Side-chain replacements in a nanobody directed at 6-carboxy-5,6,7,8-tetrahydropterin synthase

The site considered here on 6-carboxy-5,6,7,8-tetrahydropterin synthase poses a problem of mixed chemistry. Aromatic and aliphatic side chains lie among acidic and basic ones, on helices and an adjoining loop, so a binder must cover nonpolar surface while leaving polar groups with partners or with access to water. All structures and binding outcomes described here come from computation, and none from experiment.

Target sequence: MFRITKEFHFSASHQLTHLPPDHQCARLHGHNYVVVVELAAKELNSDGFVRDYHELKPLKDYIDGTFDHRHLNDVLDGYSTAENMAKHFYDWCHARWPEVAAVKVSETPKTWAEYRP

Starting nanobody (VHH) sequence: EVQLVESGGGLVQPGGSLRLSCVGSGRTVDHYRMGWYRQAPGQEPEFLARIGLFGITNYADSVKGRFTISRDLAKSTVYLQMDYLKPEDTAVYYCNARSRALGEEAWGQGTQVTVSS

Here is the predicted structure of the unmutated complex.
């Protein structure tokens, strides 16, 4: 099984309003998000790739147009947890590229949430 | 800016089903909270269903259990499956795309649904 990953970055603010008011995440705050997309295949294509990395440009464009420098409460219909965002980006990517095996999202350098079906 | 085109309306007998489709072009529907509304003659538009970027759905009480909103991300298409149709469901049905983050709202041209024996 061959696996490749690509990182995408954006900055956004959000508020997790379902949490108790004294919880720090219930206050307006921001993160530098990292989105890592994993693609996997048992066999490589004729160029020797799982998928050419630059074919993932539509995801960069989606992130830049919809998420970057935005307030996520105005973007998303649910709680903007890293877990929910990982599943969202997985669904978005897998609909376009069947080799997509997982997405993980980071809000801080030390913490990651992954969606892997 | 997204352009929306509805299809799938028509004449159907009471108890029947129809599936409405809404295709987004220009900007794909996955940038927006998508919704369905209807308007009968002489009445205000009525909210029916919506689906956000995370895929969370909401329904008006009048249609809950009978109507299902869904989407196909790869086809930039949103659907309204309508089951157990009644004469009071007769109206023009509109697709709507909204994003507070982008400052955008768009409507389709509408498709007529007539429920009559």

Residues are numbered sequentially along each chain, without an antibody numbering scheme. In the starting model, the binder's CDR1 meets the target's helical residues Tyr62, Thr66, Trp92 and Arg96. CDR2 lies along the target loop around Asp77 and reaches helical Asn84, Met85 and His88. CDR3 contacts target Arg70 and Asp74, while framework residues Leu73 and Ala74 rest on target Asp91 and Ala95. Every replacement is made in the binder, and each round is compared with the reference, the best design up to that point.

Round 1 combines p.Arg27Lys and p.His31Ser in CDR1, and predicted affinity for the target improves. Neither arginine nor lysine at position 27 holds a steady contact. Binder His31 packs on target Tyr62 and hydrogen-bonds to Thr66; the smaller serine keeps that bond and packs on Thr66 instead. Binder Arg100 also comes to rest on target Asp74. A compact polar residue may sit more easily against this helix, but the two replacements cannot be credited separately. Both enter the reference.

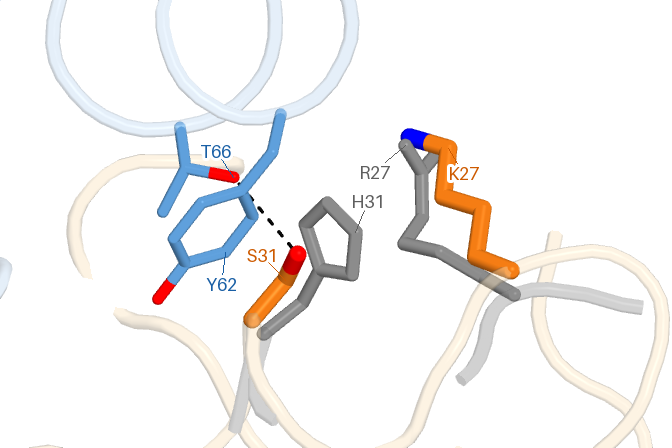
Close-up of p.His31Ser and p.Arg27Lys with target Tyr62 and Thr66, showing old side chains in gray, new ones in orange and target residues in blue. In every panel, a dashed line is a polar contact in that particular model; the text follows the consensus of the predictions, so the two can differ.

Round 2 makes p.Leu53Ile in CDR2, and the predicted binding outlook is strongly negative. Binder Leu53 packs on target Leu76, and its backbone hydrogen-bonds to Asp77 and His88. The isoleucine variant cannot be placed on the target with confidence. Because the two side chains are isomers, shape is the likely issue: branching next to the backbone may disturb those bonds. The replacement is dropped.

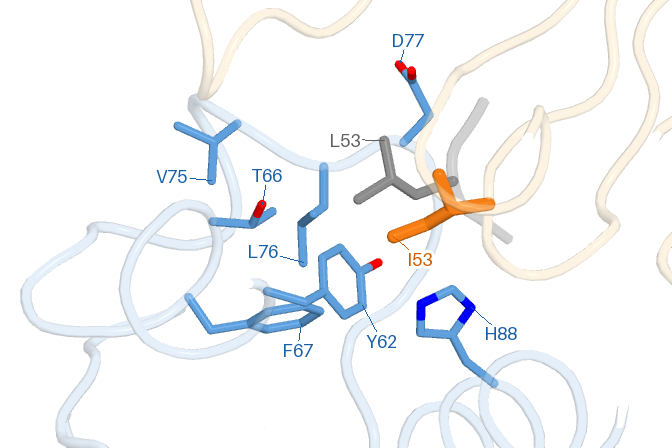
Close-up of p.Leu53Ile with target residues including Leu76, Asp77 and His88.

The round 3 mutant, p.Gly52Tyr with p.Phe54Trp, is classed by the prediction as strongly affinity-reducing. Binder Gly52 and Phe54 both make backbone hydrogen bonds to target Asp77, and the phenyl ring lies against Leu76, Gly78, Asn84, Met85 and His88. No reliable binding geometry emerges for the variant. Both replacements add bulk to a closely fitted loop, so either could be responsible, and neither is kept.

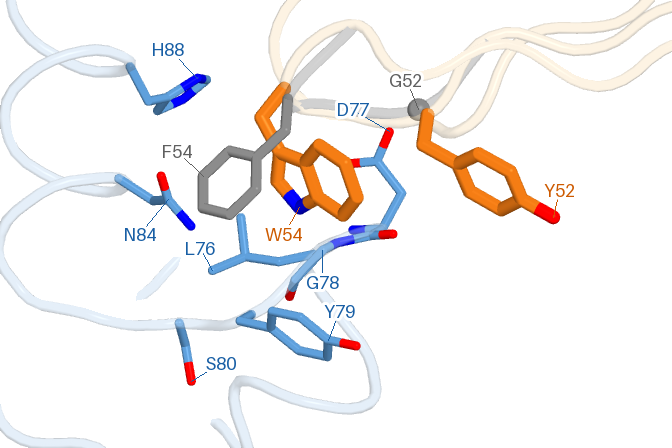
Close-up of p.Phe54Trp and p.Gly52Tyr, laid onto the reference pose, with target residues including Leu76, Asp77, Asn84 and His88.

After p.Leu53Gly in round 4, modelled affinity falls sharply, and the position of the nanobody becomes uncertain. Glycine could in principle make the same backbone bonds to target Asp77 and His88, but it has nothing to pack on Leu76 and leaves the loop more flexible. The leucine side chain plausibly helps hold its own backbone in place, and it stays.

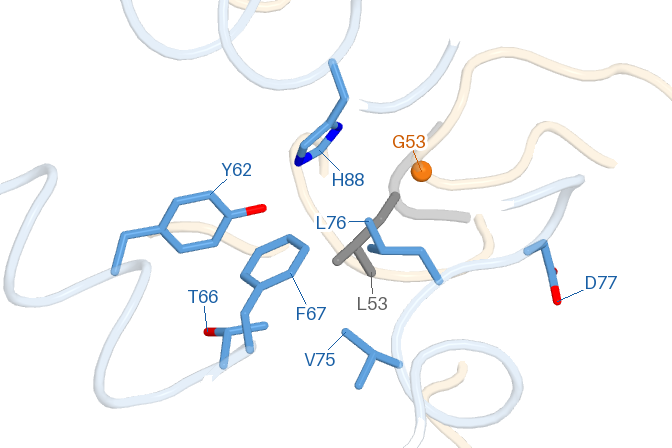
Close-up of p.Leu53Gly with target residues including Val75, Leu76 and His88.

For p.Ile56Gln in round 5, the computed outlook for binding is much poorer. Binder Ile56, in CDR2, packs on target Asp77 and bonds to it through the backbone. With glutamine there is no dependable model of the complex. Although an amide might seem a natural partner for aspartate, the branched hydrocarbon may serve better by stiffening the loop and shielding the backbone bonds from water. The reference keeps isoleucine.

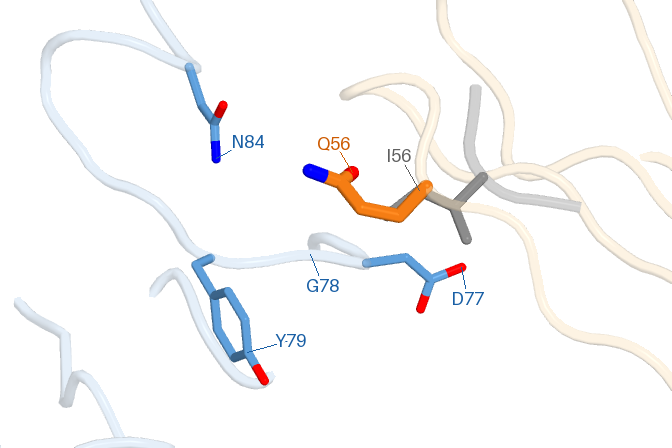
Close-up of p.Ile56Gln with target Asp77, Gly78, Tyr79 and Asn84.

In round 6, the mutant carrying p.Phe54Ile and p.Leu102Glu is predicted to be strongly affinity-reducing. Binder Phe54 fits between the target's loop and helical residues, whereas Leu102 in CDR3 only grazes target Gly65 and Arg70. The variant finds no convincing placement. Losing the broad, flat ring is the more obvious suspect, but the new charge at position 102 is not tested alone. Both replacements are discarded.

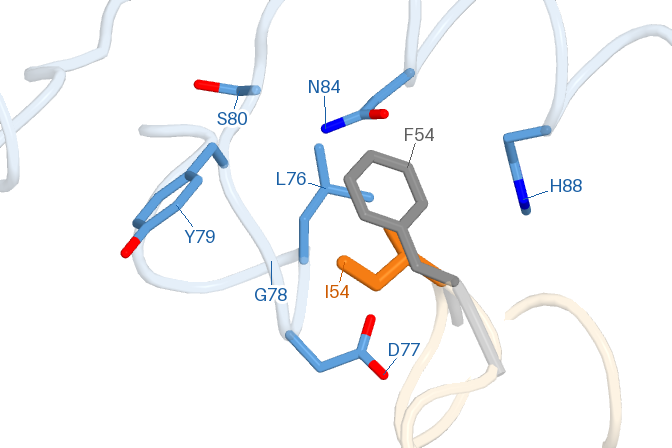
Close-up of p.Phe54Ile, laid onto the reference pose, with target residues including Leu76, Gly78, Asn84 and His88.

Expected affinity after p.Asp30Glu, the CDR1 replacement of round 7, is reduced. Binder Asp30 packs on target Tyr62 and Trp92, bonds to the former through its backbone, hydrogen-bonds to the latter and forms a salt bridge with Arg96. Glutamate preserves the charge, yet its complex is not modelled with confidence. The extra methylene may be hard to accommodate beside the aromatic rings, and it is not adopted.

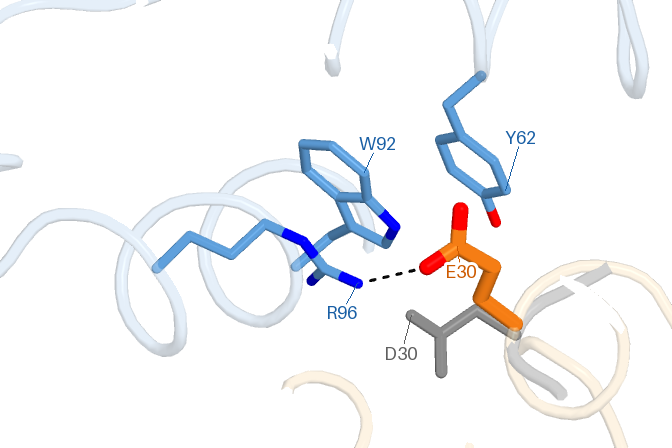
Close-up of p.Asp30Glu with target Tyr62, Trp92 and Arg96.

Round 8 introduces p.Leu53Lys, for which the predicted outlook is strongly negative. The leucine's packing on target Leu76 and its backbone bonds to Asp77 and His88 give way to an unresolved arrangement. Lysine offers a charge complementary to Asp77, but it would probably have to carry that charge into a largely nonpolar space. Leucine is retained.

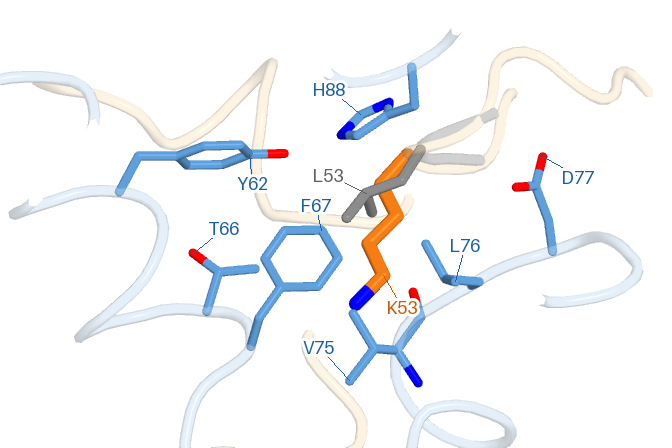
Close-up of p.Leu53Lys, laid onto the reference pose, with target residues including Val75, Leu76, Asp77 and His88.

The round 9 mutant pairs p.Gly52Lys with p.Ile56Leu, and its computed classification is strongly affinity-reducing. Both original residues bond to target Asp77 through their backbones, with Ile56 also packing on it. The variant has no trustworthy pose, so the added positive charge brings no evident benefit. Crowding at position 52 or altered branching at 56 could explain this, and neither replacement goes forward.

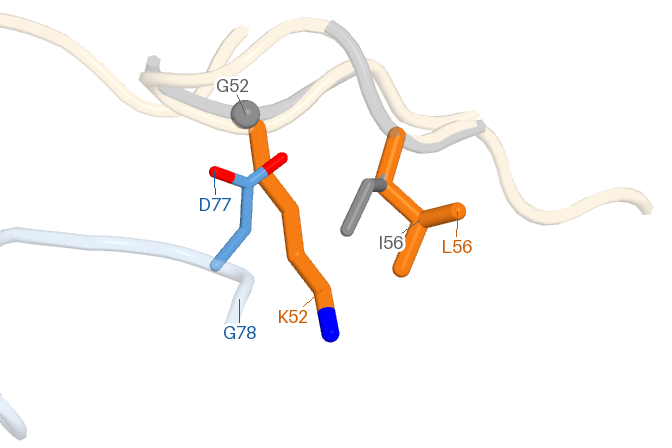
Close-up of p.Ile56Leu and p.Gly52Lys, laid onto the reference pose, with target Asp77 and Gly78.

Predicted affinity after p.Asp30Gly in round 10 is improved. The aspartate's hydrogen bonds and its salt bridge to target Arg96 disappear, and glycine only brushes Tyr62, His88 and Trp92. Its neighbours rearrange: binder Lys27 now packs on Arg96 and forms a backbone hydrogen bond with it, while Ser31 packs on Tyr62. In exchange, Ser31 loses its bond to target Thr66, binder Leu73 loses a backbone bond to Arg96, and binder Ala74 leaves target Ala95. Removing the side chain may let CDR1 settle more comfortably against the helices, which would outweigh a salt bridge. Gly30 joins the reference.

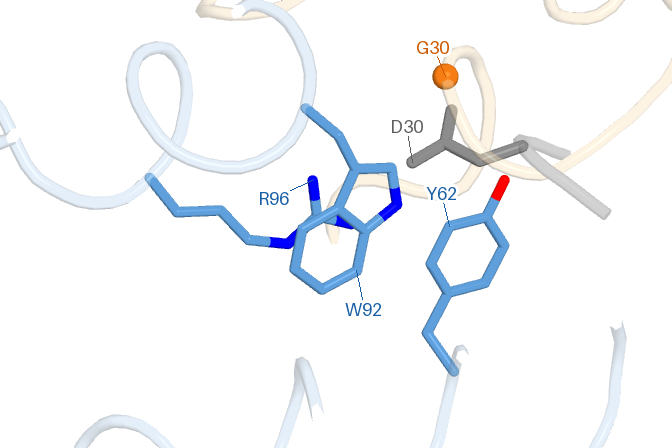
Close-up of p.Asp30Gly with target Tyr62, Trp92 and Arg96.

With p.Ser31Val in round 11, the modelled binding outlook is far worse. In the current reference, binder Ser31 packs on target Tyr62 and hydrogen-bonds to Trp92. The valine variant cannot be positioned reliably. Valine lacks a hydroxyl and branches close to the backbone, so it may both forfeit a polar contact and crowd the rings. Serine remains.

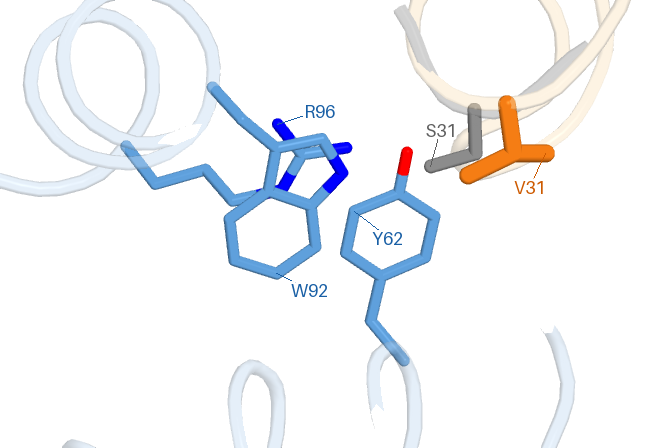
Close-up of p.Ser31Val with target Tyr62, Trp92 and Arg96.

The mutant of round 12, p.Gly52Glu, is predicted to be strongly affinity-reducing. The backbone bond from binder Gly52 to target Asp77 is no longer supported by any credible model. Repulsion between carboxylates could contribute, but the earlier variants with tyrosine or lysine here, each alongside a second replacement, also fare badly. Lack of room is an explanation that fits them all, and glycine is kept.

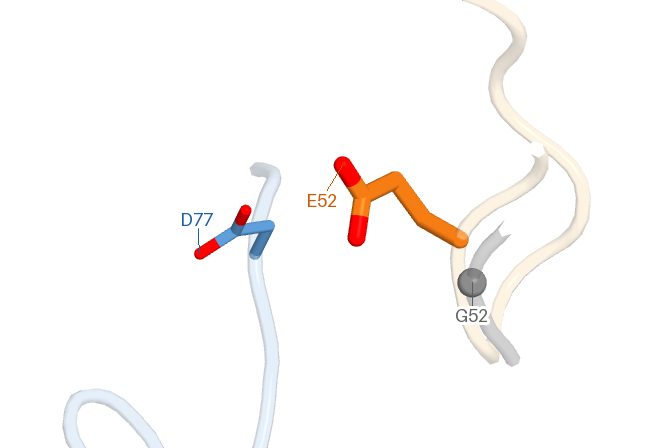
Close-up of p.Gly52Glu with target Asp77.

Computed affinity after p.Gly52Ser in round 13 is greatly reduced. Serine is small, uncharged and able to hydrogen-bond to an aspartate, yet the glycine's backbone contact with target Asp77 again gives way to an uncertain complex. This suggests that position 52 has no room for a side chain, or needs a backbone conformation that glycine adopts most easily. The reference is unchanged.

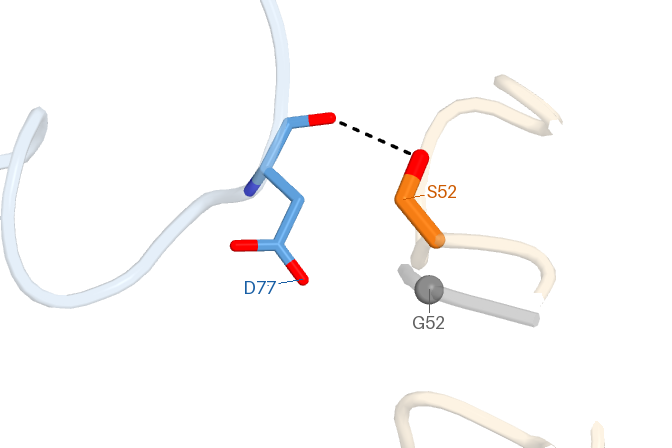
Close-up of p.Gly52Ser with target Asp77.

Round 14 tests p.Leu53Tyr, and the expected binding outlook is strongly negative. Binder Leu53 by now packs on target His88 as well as Leu76, while keeping its backbone bonds to Asp77 and His88. Tyrosine yields no well-defined complex. Its long, rigid ring may overfill the space, or its hydroxyl may be buried without a partner. It is set aside.

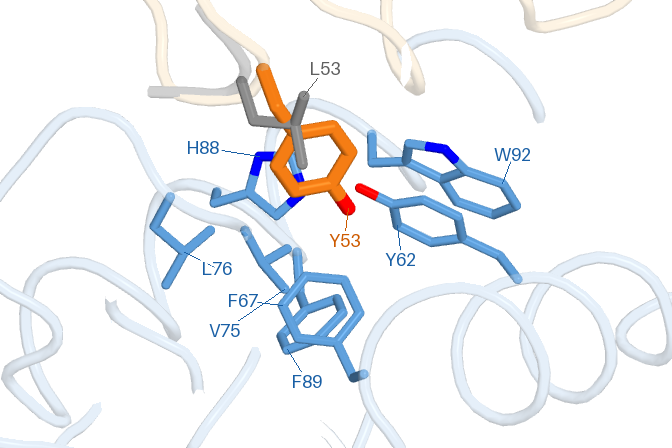
Close-up of p.Leu53Tyr, laid onto the reference pose, with target residues including Phe67, Leu76, His88 and Trp92.

The prediction classifies the round 15 mutant, p.Leu53Phe, as strongly affinity-reducing. The leucine's fit against target Leu76 and His88 is again lost to an unreliable pose. Since phenylalanine has no hydroxyl, the size and flatness of the ring offer a simpler explanation for both aromatic variants. Leucine stays in the reference.

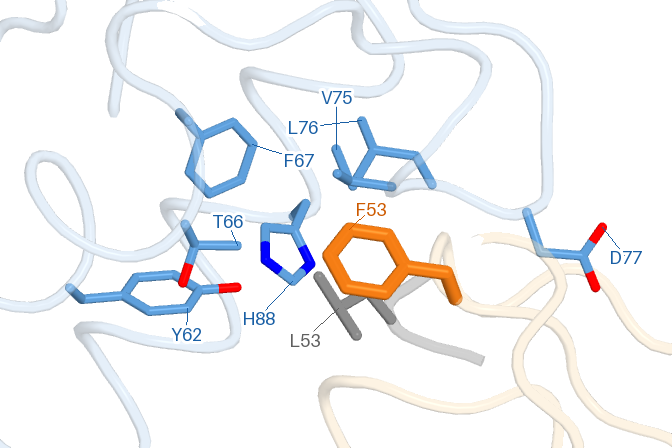
Close-up of p.Leu53Phe with target residues including Phe67, Val75, Leu76 and His88.

After p.Leu53Asp in round 16, predicted affinity is much lower, and the nanobody is not placed with any certainty. Aspartate branches at the same carbon as leucine, but it would put a carboxylate against target Leu76 and near acidic Asp77. Taken together, the variants suggest that position 53 needs both the shape and the nonpolar character of leucine, which is retained.

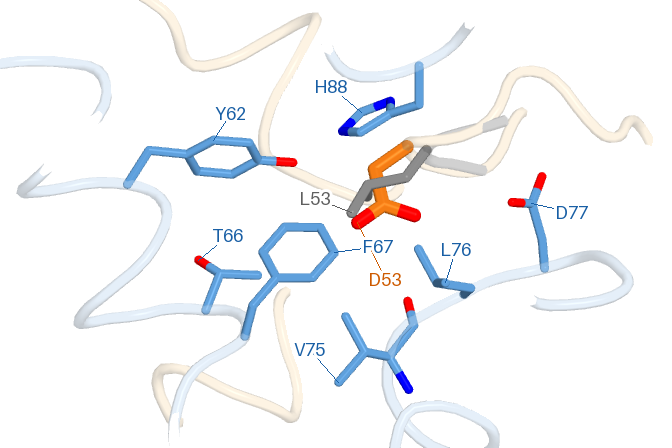
Close-up of p.Leu53Asp, laid onto the reference pose, with target residues including Leu76, Asp77 and His88.

For p.Gly30Arg in round 17, the computed outlook is strongly negative. Binder Gly30 makes only glancing contact with target Tyr62, His88 and Trp92, and the arginine variant has no secure placement. It brings bulk and a positive charge near target Arg96. Because glutamate also does worse than aspartate, and glycine better, size accounts for the series more consistently than charge. Gly30 stays.

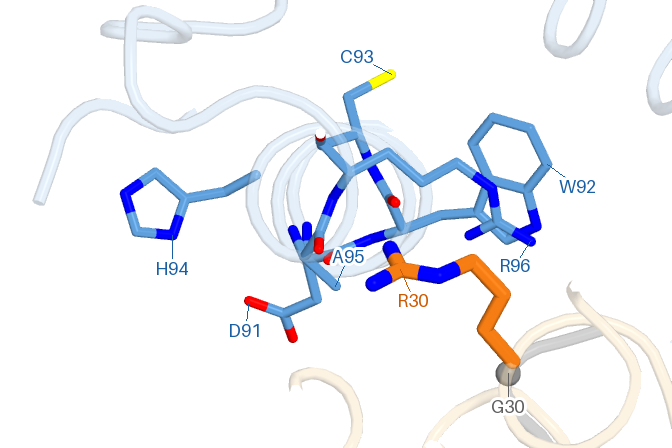
Close-up of p.Gly30Arg, laid onto the reference pose, with target residues including Asp91, Trp92, Ala95 and Arg96.

The round 18 mutant, p.Arg100Lys in CDR3, is predicted to be affinity-enhancing. Binder Arg100 packs on target Asp74, whereas lysine keeps the charge but only skims that residue. Elsewhere, binder Leu53 gains packing on target Val75. The slimmer side chain may allow CDR2 to seat more fully, although the local contacts do not themselves explain the gain. Lys100 enters the reference.

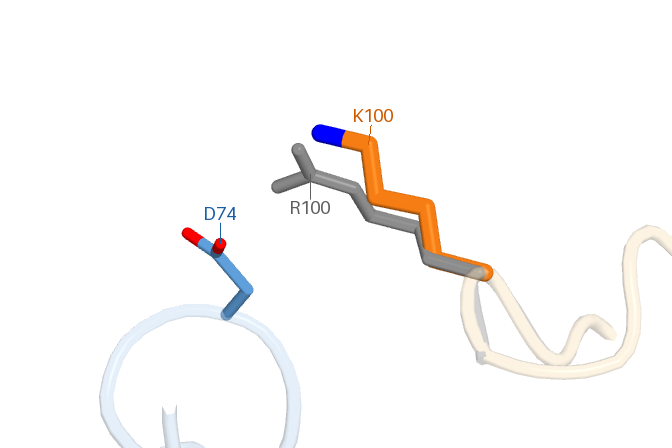
Close-up of p.Arg100Lys with target Asp74.

This last reference is the best design overall, carrying p.Arg27Lys, p.Asp30Gly, p.His31Ser and p.Arg100Lys. It is predicted to bind far better than the starting nanobody, with moderate confidence in the modelled interface.

Final nanobody sequence: EVQLVESGGGLVQPGGSLRLSCVGSGKTVGSYRMGWYRQAPGQEPEFLARIGLFGITNYADSVKGRFTISRDLAKSTVYLQMDYLKPEDTAVYYCNARSKALGEEAWGQGTQVTVSS

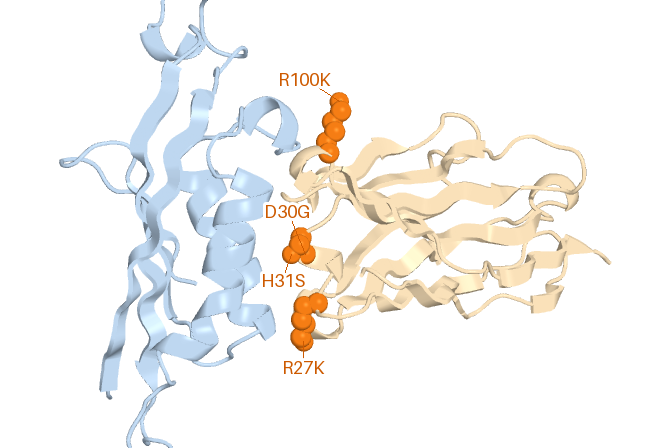
The whole final complex, with the target in pale blue, the binder in pale orange and the side chains that differ from the start as orange spheres.

For this target, the predictions favor a CDR2 whose backbone bonds to target Asp77 through binder Gly52, Leu53, Phe54 and Ile56. They favor no side chain at 52, leucine at 53 against target Val75, Leu76 and His88, and isoleucine over glutamine at 56. Phe54 covers target Leu76, Gly78, Asn84, Met85 and His88 and is best kept, although its alternatives are tested only alongside other replacements.

Around this core, the predictions favor a compact CDR1, with glycine at 30 and a small polar serine at 31 beside target Tyr62 and Trp92, and with Lys27 resting on target Arg96. In CDR3, lysine is preferred to arginine at 100, while Ala101 contacts target Thr66 and Arg70 and Leu102 packs on Gly65. Framework Leu73 adds packing on target Asp91. The changes to avoid are long side chains at 30, valine at 31, and any departure from leucine at 53 or glycine at 52, even one that promises to complement a nearby target charge.